# Point mutations in a minibinder against a ferritin-like diiron protein

The target was a ferritin-like diiron domain-containing protein from Betaproteobacteria.

Target sequence: MNNDMEGAGAINTLPELLAHALAMETEAAERYGELADQMESHRKAGVAAIFRRLEKAEKEHLGDLAEMCSKVELPHIAPWDFKWNHSESPEAIDFTKVHYQLSVREAILLAFEHERKAAEFYAGIALTTTDTEVQKLARQFAAEEQQHIGWLEAWLAECGPGDALATEDPDPPLCQE

Starting minibinder sequence: SEREREFERHLDRYLRAREAYIAGFREVKRLRREGKMTAEEQARREAELWEKYIEKKRTAKRLADELKQPPQ

Modelled complex:
Amino acid sequence: MNNDMEGAGAINTLPELLAHALAMETEAAERYGELADQMESHRKAGVAAIFRRLEKAEKEHLGDLAEMCSKVELPHIAPWDFKWNHSESPEAIDFTKVHYQLSVREAILLAFEHERKAAEFYAGIALTTTDTEVQKLARQFAAEEQQHIGWLEAWLAECGPGDALATEDPDPPLCQE
Amino acid sequence: SEREREFERHLDRYLRAREAYIAGFREVKRLRREGKMTAEEQARREAELWEKYIEKKRTAKRLADELKQPPQ
């Protein structure tokens, strides 16, 4: 097992942390919105609500980031220059492979993987950074992602082995044919 | 190359859109806290800011992906 903490420790300034957080949270909000839209179009209202709640949480986090970003000059980081070494970016989870017949459980597991990687990214920065302000903020961001993980764990437990939440539409998927 | 210059122009447009999104989102939150905007108006304005921002992000990302492929 490689020790990826050394790669993540390259983030030692507040503006760099904020630029990474903004990119990560923007990607997350976009992906959860797409998943919610897809679940709504397939009449999976219970699952869609899960992703709407996650989307809203990410956009609220973006609002908090906006206030912090107003106090610094964000670096211009090209897409290939972001430091995702500790954990893969949200883009490493290929939501474009979400199929028309994605189950509730599969959707929750995809979100869970995404949130885990985000939490690991921030936790890695908190463990390795040389800046006290960066450390405190990275810990805060990691804790917020852990909250999302907790929601997903609760919803996954409610799914059981089947494909539906208690509030799910009982009709079969139209694409069964 | 011209492909690189086109990408750089769109990267700049994306970064400017990021700044506009940050500023606009902060302003909407401020107005909401001050009671000068309803929750429905906040949601509408935030959706508009998001759509403009995401359009620029998608364009810059597409062009960045194209730079990884040889020209035709």

All structures and binding outcomes described here were computational predictions, and none was measured.

## 1. Arginine 18 to serine

With arginine 18 mutated to serine in the binder's first helix, interaction with the target was predicted to be disfavoured relative to the starting design, which remained the baseline. A long, charged side chain became a short, polar one, but neither design could be placed reliably on the target, so no contact explained the decline.

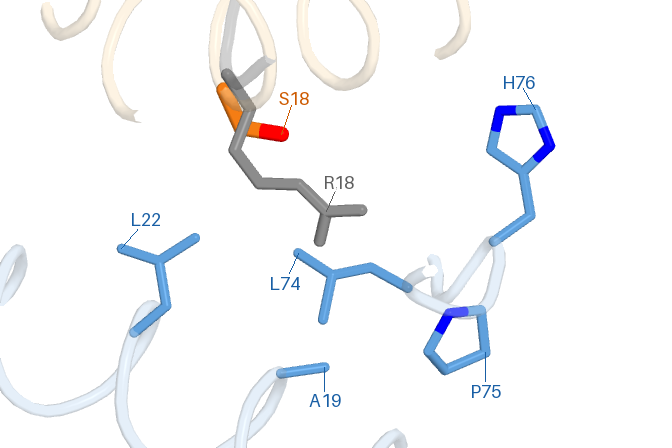
Arginine 18 (gray, old) to serine (orange, new), with target residues including Leu22, Leu74 and Pro75 in blue. These views use one predicted model apiece and draw its polar contacts as dashes; the description keeps to bonds found in a majority of the models.

## 2. Tyrosine 53 to alanine

Applied to the baseline, mutation of tyrosine 53 to alanine disfavoured predicted binding. It removed an aromatic ring and its hydroxyl from the binder's second helix. The binding geometry was uncertain both before and after, leaving the cause open, and tyrosine was retained.

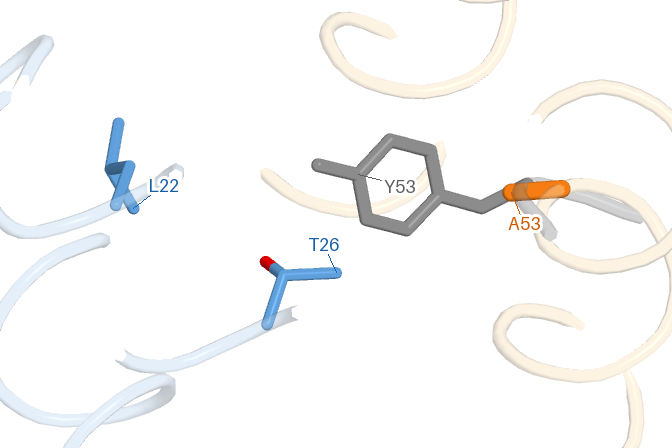
Tyrosine 53 to alanine, with target Leu22 and Thr26.

## 3. Lysine 61 to leucine

When lysine 61 was mutated to leucine, the binder was expected to bind less well than the baseline. A positive charge on the second helix gave way to a hydrophobic group, although without a dependable model of either complex the loss could not be assigned to an interaction. The mutant was set aside.

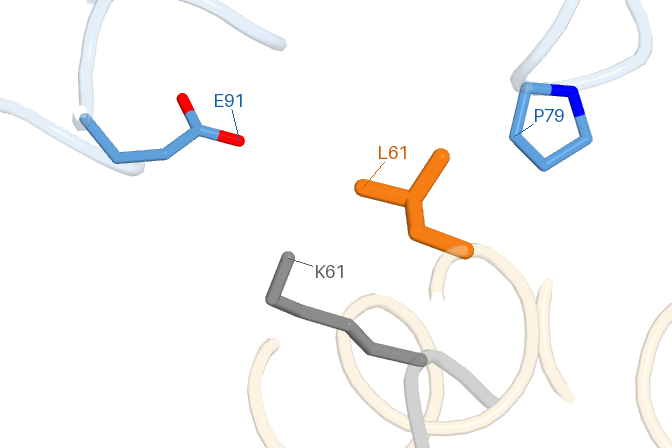
Lysine 61 to leucine, with target Pro79 and Glu91.

## 4. Lysine 61 to isoleucine

The predicted affinity of the lysine 61 to isoleucine mutant also came out behind the baseline. Its placement was again unresolved, but the declines with both leucine and isoleucine suggested that this position preferred a charged or polar side chain. Lysine stayed.

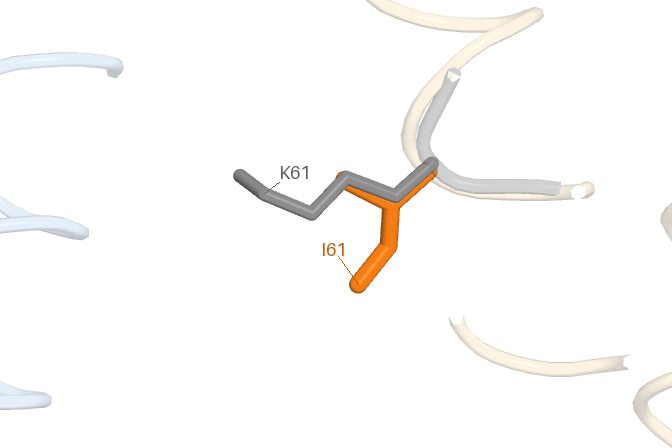
Lysine 61 to isoleucine, with the old binder superposed on the new pose and no target residue near enough to draw.

## 5. Arginine 26 to valine

In the arginine 26 to valine mutant, interaction with the target was predicted to be strongly favoured. The binder now adopted a well-defined position, in which Val26 on its first helix rested against target Glu67.

An arginine might seem the natural partner for a glutamate, but glutamate also offers methylene groups for packing. Plausibly, the helices approached too closely here to accommodate arginine, whereas the compact valine fitted. This mutant became the baseline.

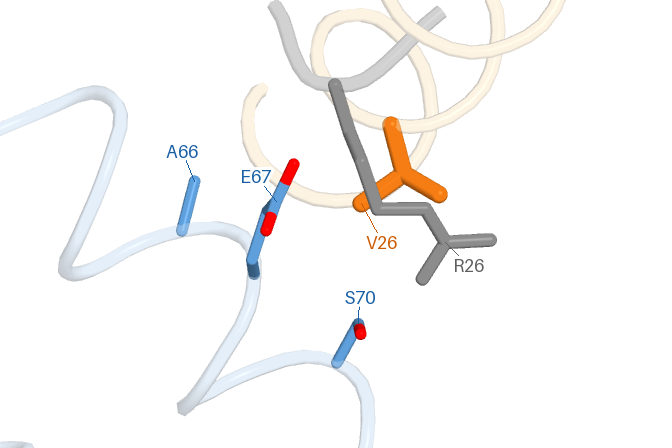
Arginine 26 to valine, with target Ala66, Glu67 and Ser70.

## 6. Lysine 57 to arginine

Introduced into the new baseline, mutation of lysine 57 to arginine favoured predicted binding. On the binder's second helix, lysine had already lain against target Thr26 and formed salt bridges with target Glu27 and Glu30. Arginine preserved these interactions, added packing against Glu27 and donated a hydrogen bond to the backbone of target Ala23.

Its broad guanidinium group can engage several acceptors at once, which probably suited this acidic stretch of helix. The mutation was carried forward.

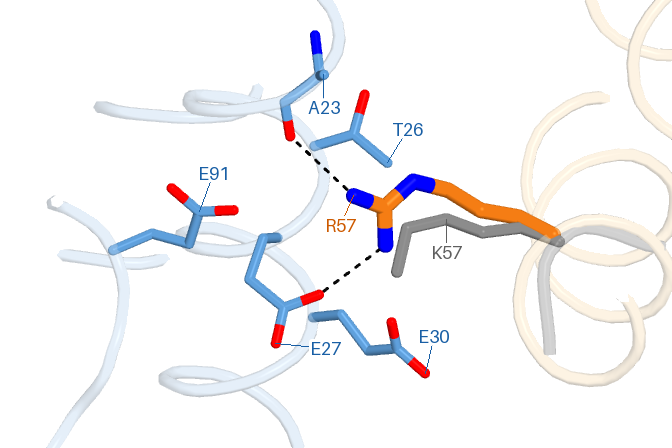
Lysine 57 to arginine, with target Ala23, Thr26, Glu27 and Glu30.

## 7. Arginine 18 to leucine

Given the arginine 18 to leucine mutation, the binder was expected to bind far more weakly. In the baseline, arginine lay against target Leu22 and Leu74 and hydrogen-bonded to the backbone of target Pro75, spanning a helix and a loop. Leucine kept only the contact with Leu22.

The position appeared to need both reach and a hydrogen-bond donor, an interpretation consistent with the earlier decline with serine. Arginine was retained.

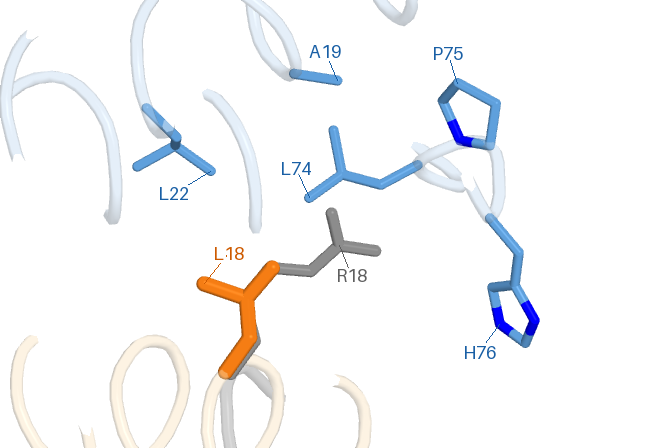
Arginine 18 to leucine, with target Leu22, Leu74 and Pro75.

## 8. Leucine 15 to phenylalanine

Set against the baseline, the leucine 15 to phenylalanine mutant came out ahead in computed affinity. From the binder's first helix, leucine had touched target His76, while phenylalanine reached both His76 and the adjacent Ile77. The larger, flat ring probably covered this target loop more fully, and it was adopted into the baseline.

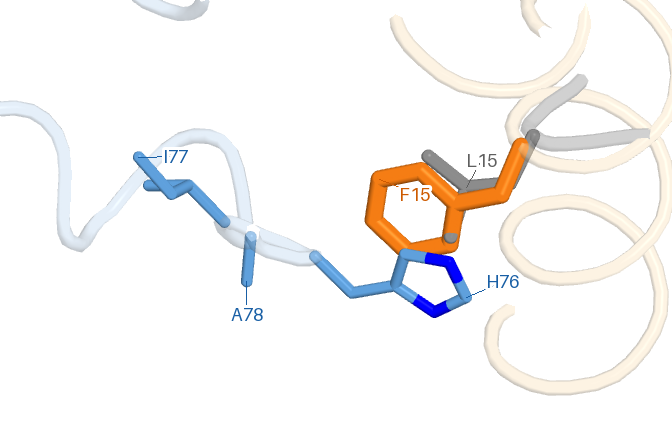
Leucine 15 to phenylalanine, with target His76, Ile77 and Ala78.

## 9. Lysine 68 to valine

With lysine 68 mutated to valine, the predicted interaction was essentially unaffected. Lysine, near the end of the binder's second helix, had leaned on Trp80 in a target loop, whereas the shorter valine made no persistent contact. That packing therefore seemed to contribute little, and the baseline was left unchanged.

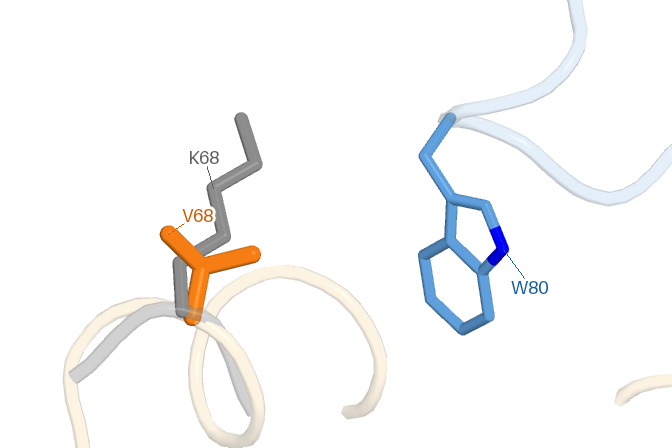
Lysine 68 to valine, with target Trp80.

## 10. Phenylalanine 15 to isoleucine

Mutation of phenylalanine 15 to isoleucine strongly disfavoured modelled binding. Isoleucine still met target His76 but no longer reached Ile77, and elsewhere binder Ala64 lost its contact with target Pro79.

Both aliphatic residues examined here thus ranked below phenylalanine, suggesting that the ring helped seat the binder along the loop. Phenylalanine was kept.

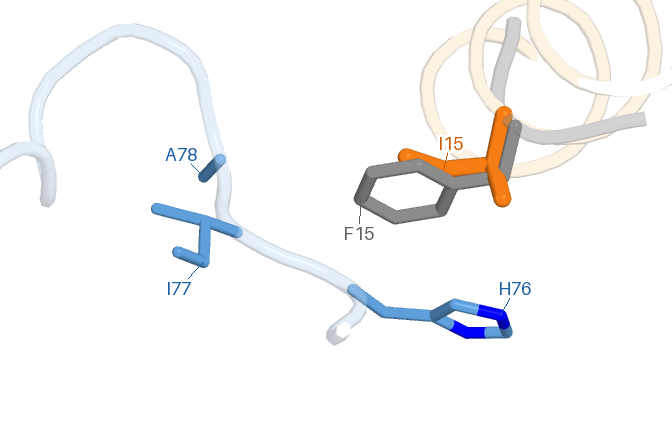
Phenylalanine 15 to isoleucine, with target His76, Ile77 and Ala78.

## 11. Lysine 68 to arginine

When lysine 68 was mutated to arginine, the binder was expected to bind about as well as the baseline. Arginine conserved the positive charge and the packing against target Trp80 but gained no partner. Together with the valine result, this pointed to a tolerant position, and the mutation was not adopted.

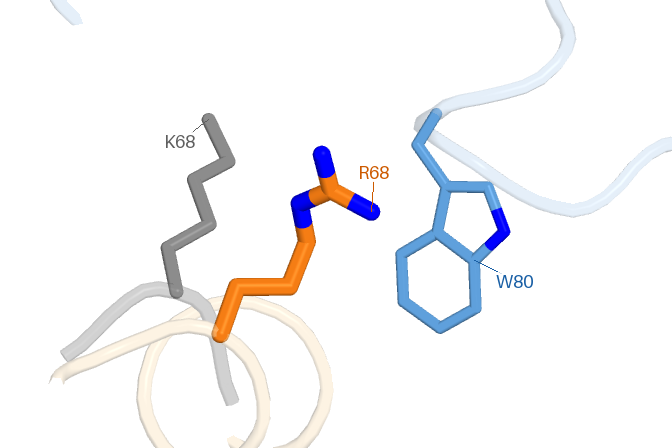
Lysine 68 to arginine, with target Trp80.

## 12. Phenylalanine 25 to leucine

The computed affinity of the phenylalanine 25 to leucine mutant exceeded that of the baseline. Phenylalanine, on the binder's first helix, had contacted Gly63 and Ala66 on a target helix, while leucine touched only Ala66.

The contacts alone did not explain the gain, although a smaller, more flexible side chain may have fitted more easily against this surface. The mutant became the baseline.

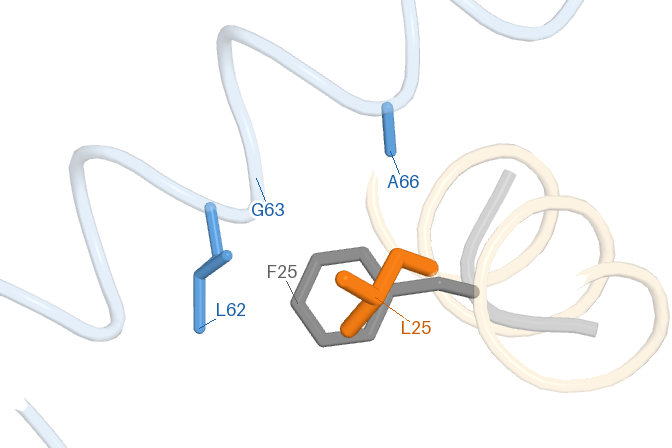
Phenylalanine 25 to leucine, with target Leu62, Gly63 and Ala66.

## 13. Arginine 33 to asparagine

In the arginine 33 to asparagine mutant, interaction with the target was predicted to be about the same. This first-helix position lost its salt bridge to target Glu67 and found no lasting replacement, and binder Lys29 ceased to touch target Gly63. Salt bridges can yield little net benefit when water competes for the charges, which may have applied here. The baseline kept arginine.

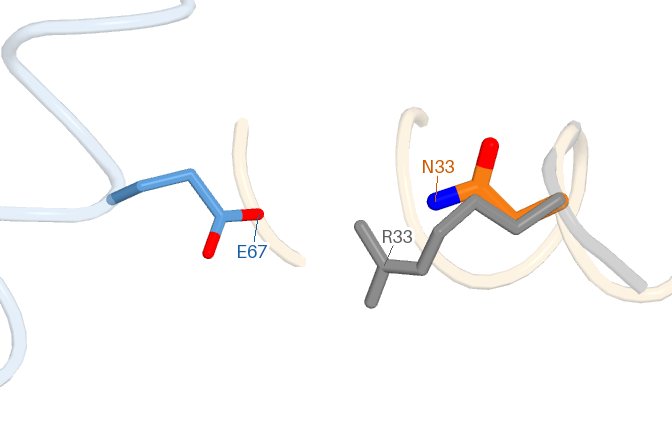
Arginine 33 to asparagine, with target Glu67.

## 14. Tyrosine 53 to lysine

Applied to the baseline, mutation of tyrosine 53 to lysine disfavoured predicted binding. Tyrosine had both packed against and hydrogen-bonded to target Thr26. Lysine kept the packing, lost the hydrogen bond and gained packing and a salt bridge with target Glu30, while the binder sat differently on the target.

That shift complicated interpretation, but the declines with both lysine and alanine suggested that the ring and its hydroxyl were useful. Tyrosine stayed.

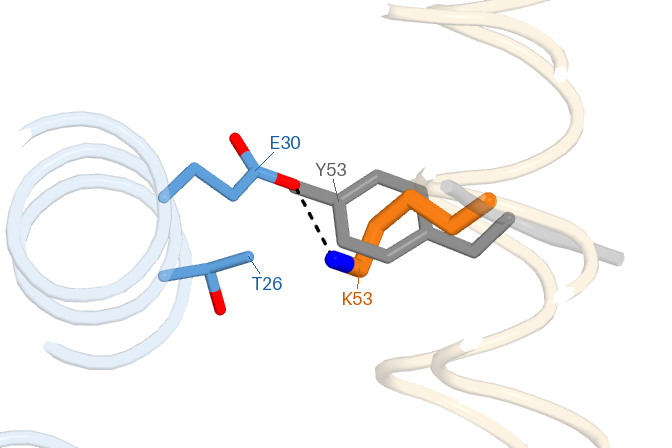
Tyrosine 53 to lysine, with the old binder superposed on the new pose beside target Thr26 and Glu30.

## 15. Glutamate 19 to arginine

Given the glutamate 19 to arginine mutation, the binder was expected to bind much as before. Either side chain at this first-helix position only grazed target His76, which probably explained why reversing the charge mattered so little. Binder Lys29 also lost its packing against target Glu67, without evident cost. The mutation was not carried forward.

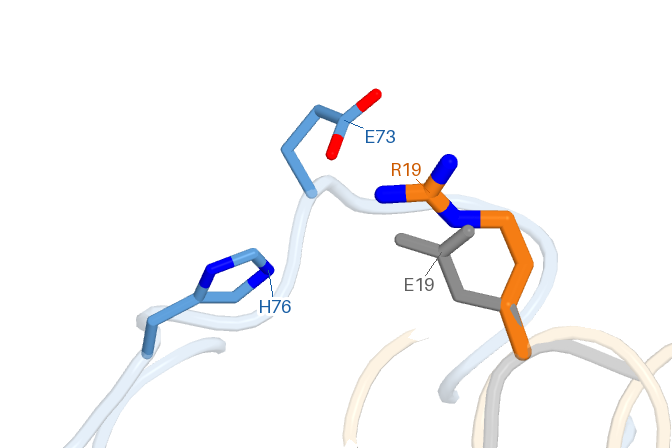
Glutamate 19 to arginine, with target Glu73 and His76.

## The resulting design and the target's preferences

The best design combined arginine 26 to valine, lysine 57 to arginine, leucine 15 to phenylalanine and phenylalanine 25 to leucine. It had a confidently modelled interface and was predicted to bind far better than the starting design.

Final sequence: SEREREFERHLDRYFRAREAYIAGLVEVKRLRREGKMTAEEQARREAELWEKYIEKRRTAKRLADELKQPPQ

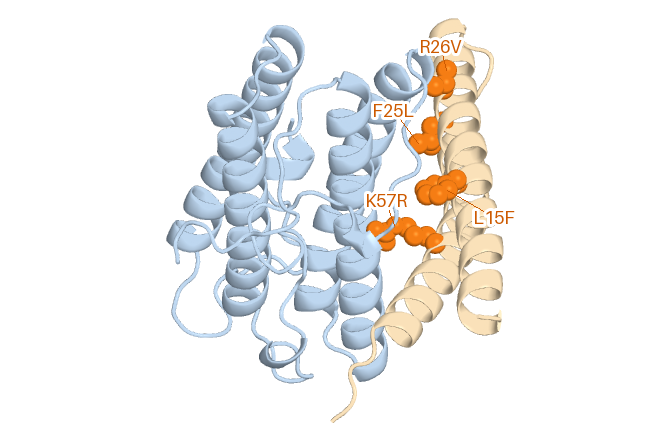
The final complex, with the target in pale blue, the binder in pale orange and side chains differing from the start as orange spheres.

On the binder's first helix, the predictions favoured an aromatic Phe15 against target His76 and Ile77, and a long, hydrogen-bonding Arg18 reaching the backbone of target Pro75. Opposite target Ala66 and Glu67 they favoured modest aliphatic residues, Leu25 and especially Val26. Binder Phe7 and Ile22 supplied further packing and binder Lys29 paired with target Asp64, although these positions were not varied.

On the second helix, the predictions favoured Tyr53 against target Thr26 and positive charge facing the target's acidic patch, with binder Arg57 engaging Glu27 and Glu30 and binder Lys61 engaging Glu27. Binder Trp50 and Ile54 added packing and binder Arg58 bridged to target Glu30 and Glu34, again without being tested by mutation.

Binder positions 19, 33 and 68 tolerated the substitutions tried but offered no clear gain. Overall, the predictions favoured designs that avoided smaller side chains at 15 and 18, bulky ones at 25 and 26, loss of the tyrosine at 53 and hydrophobic replacement of the lysine at 61.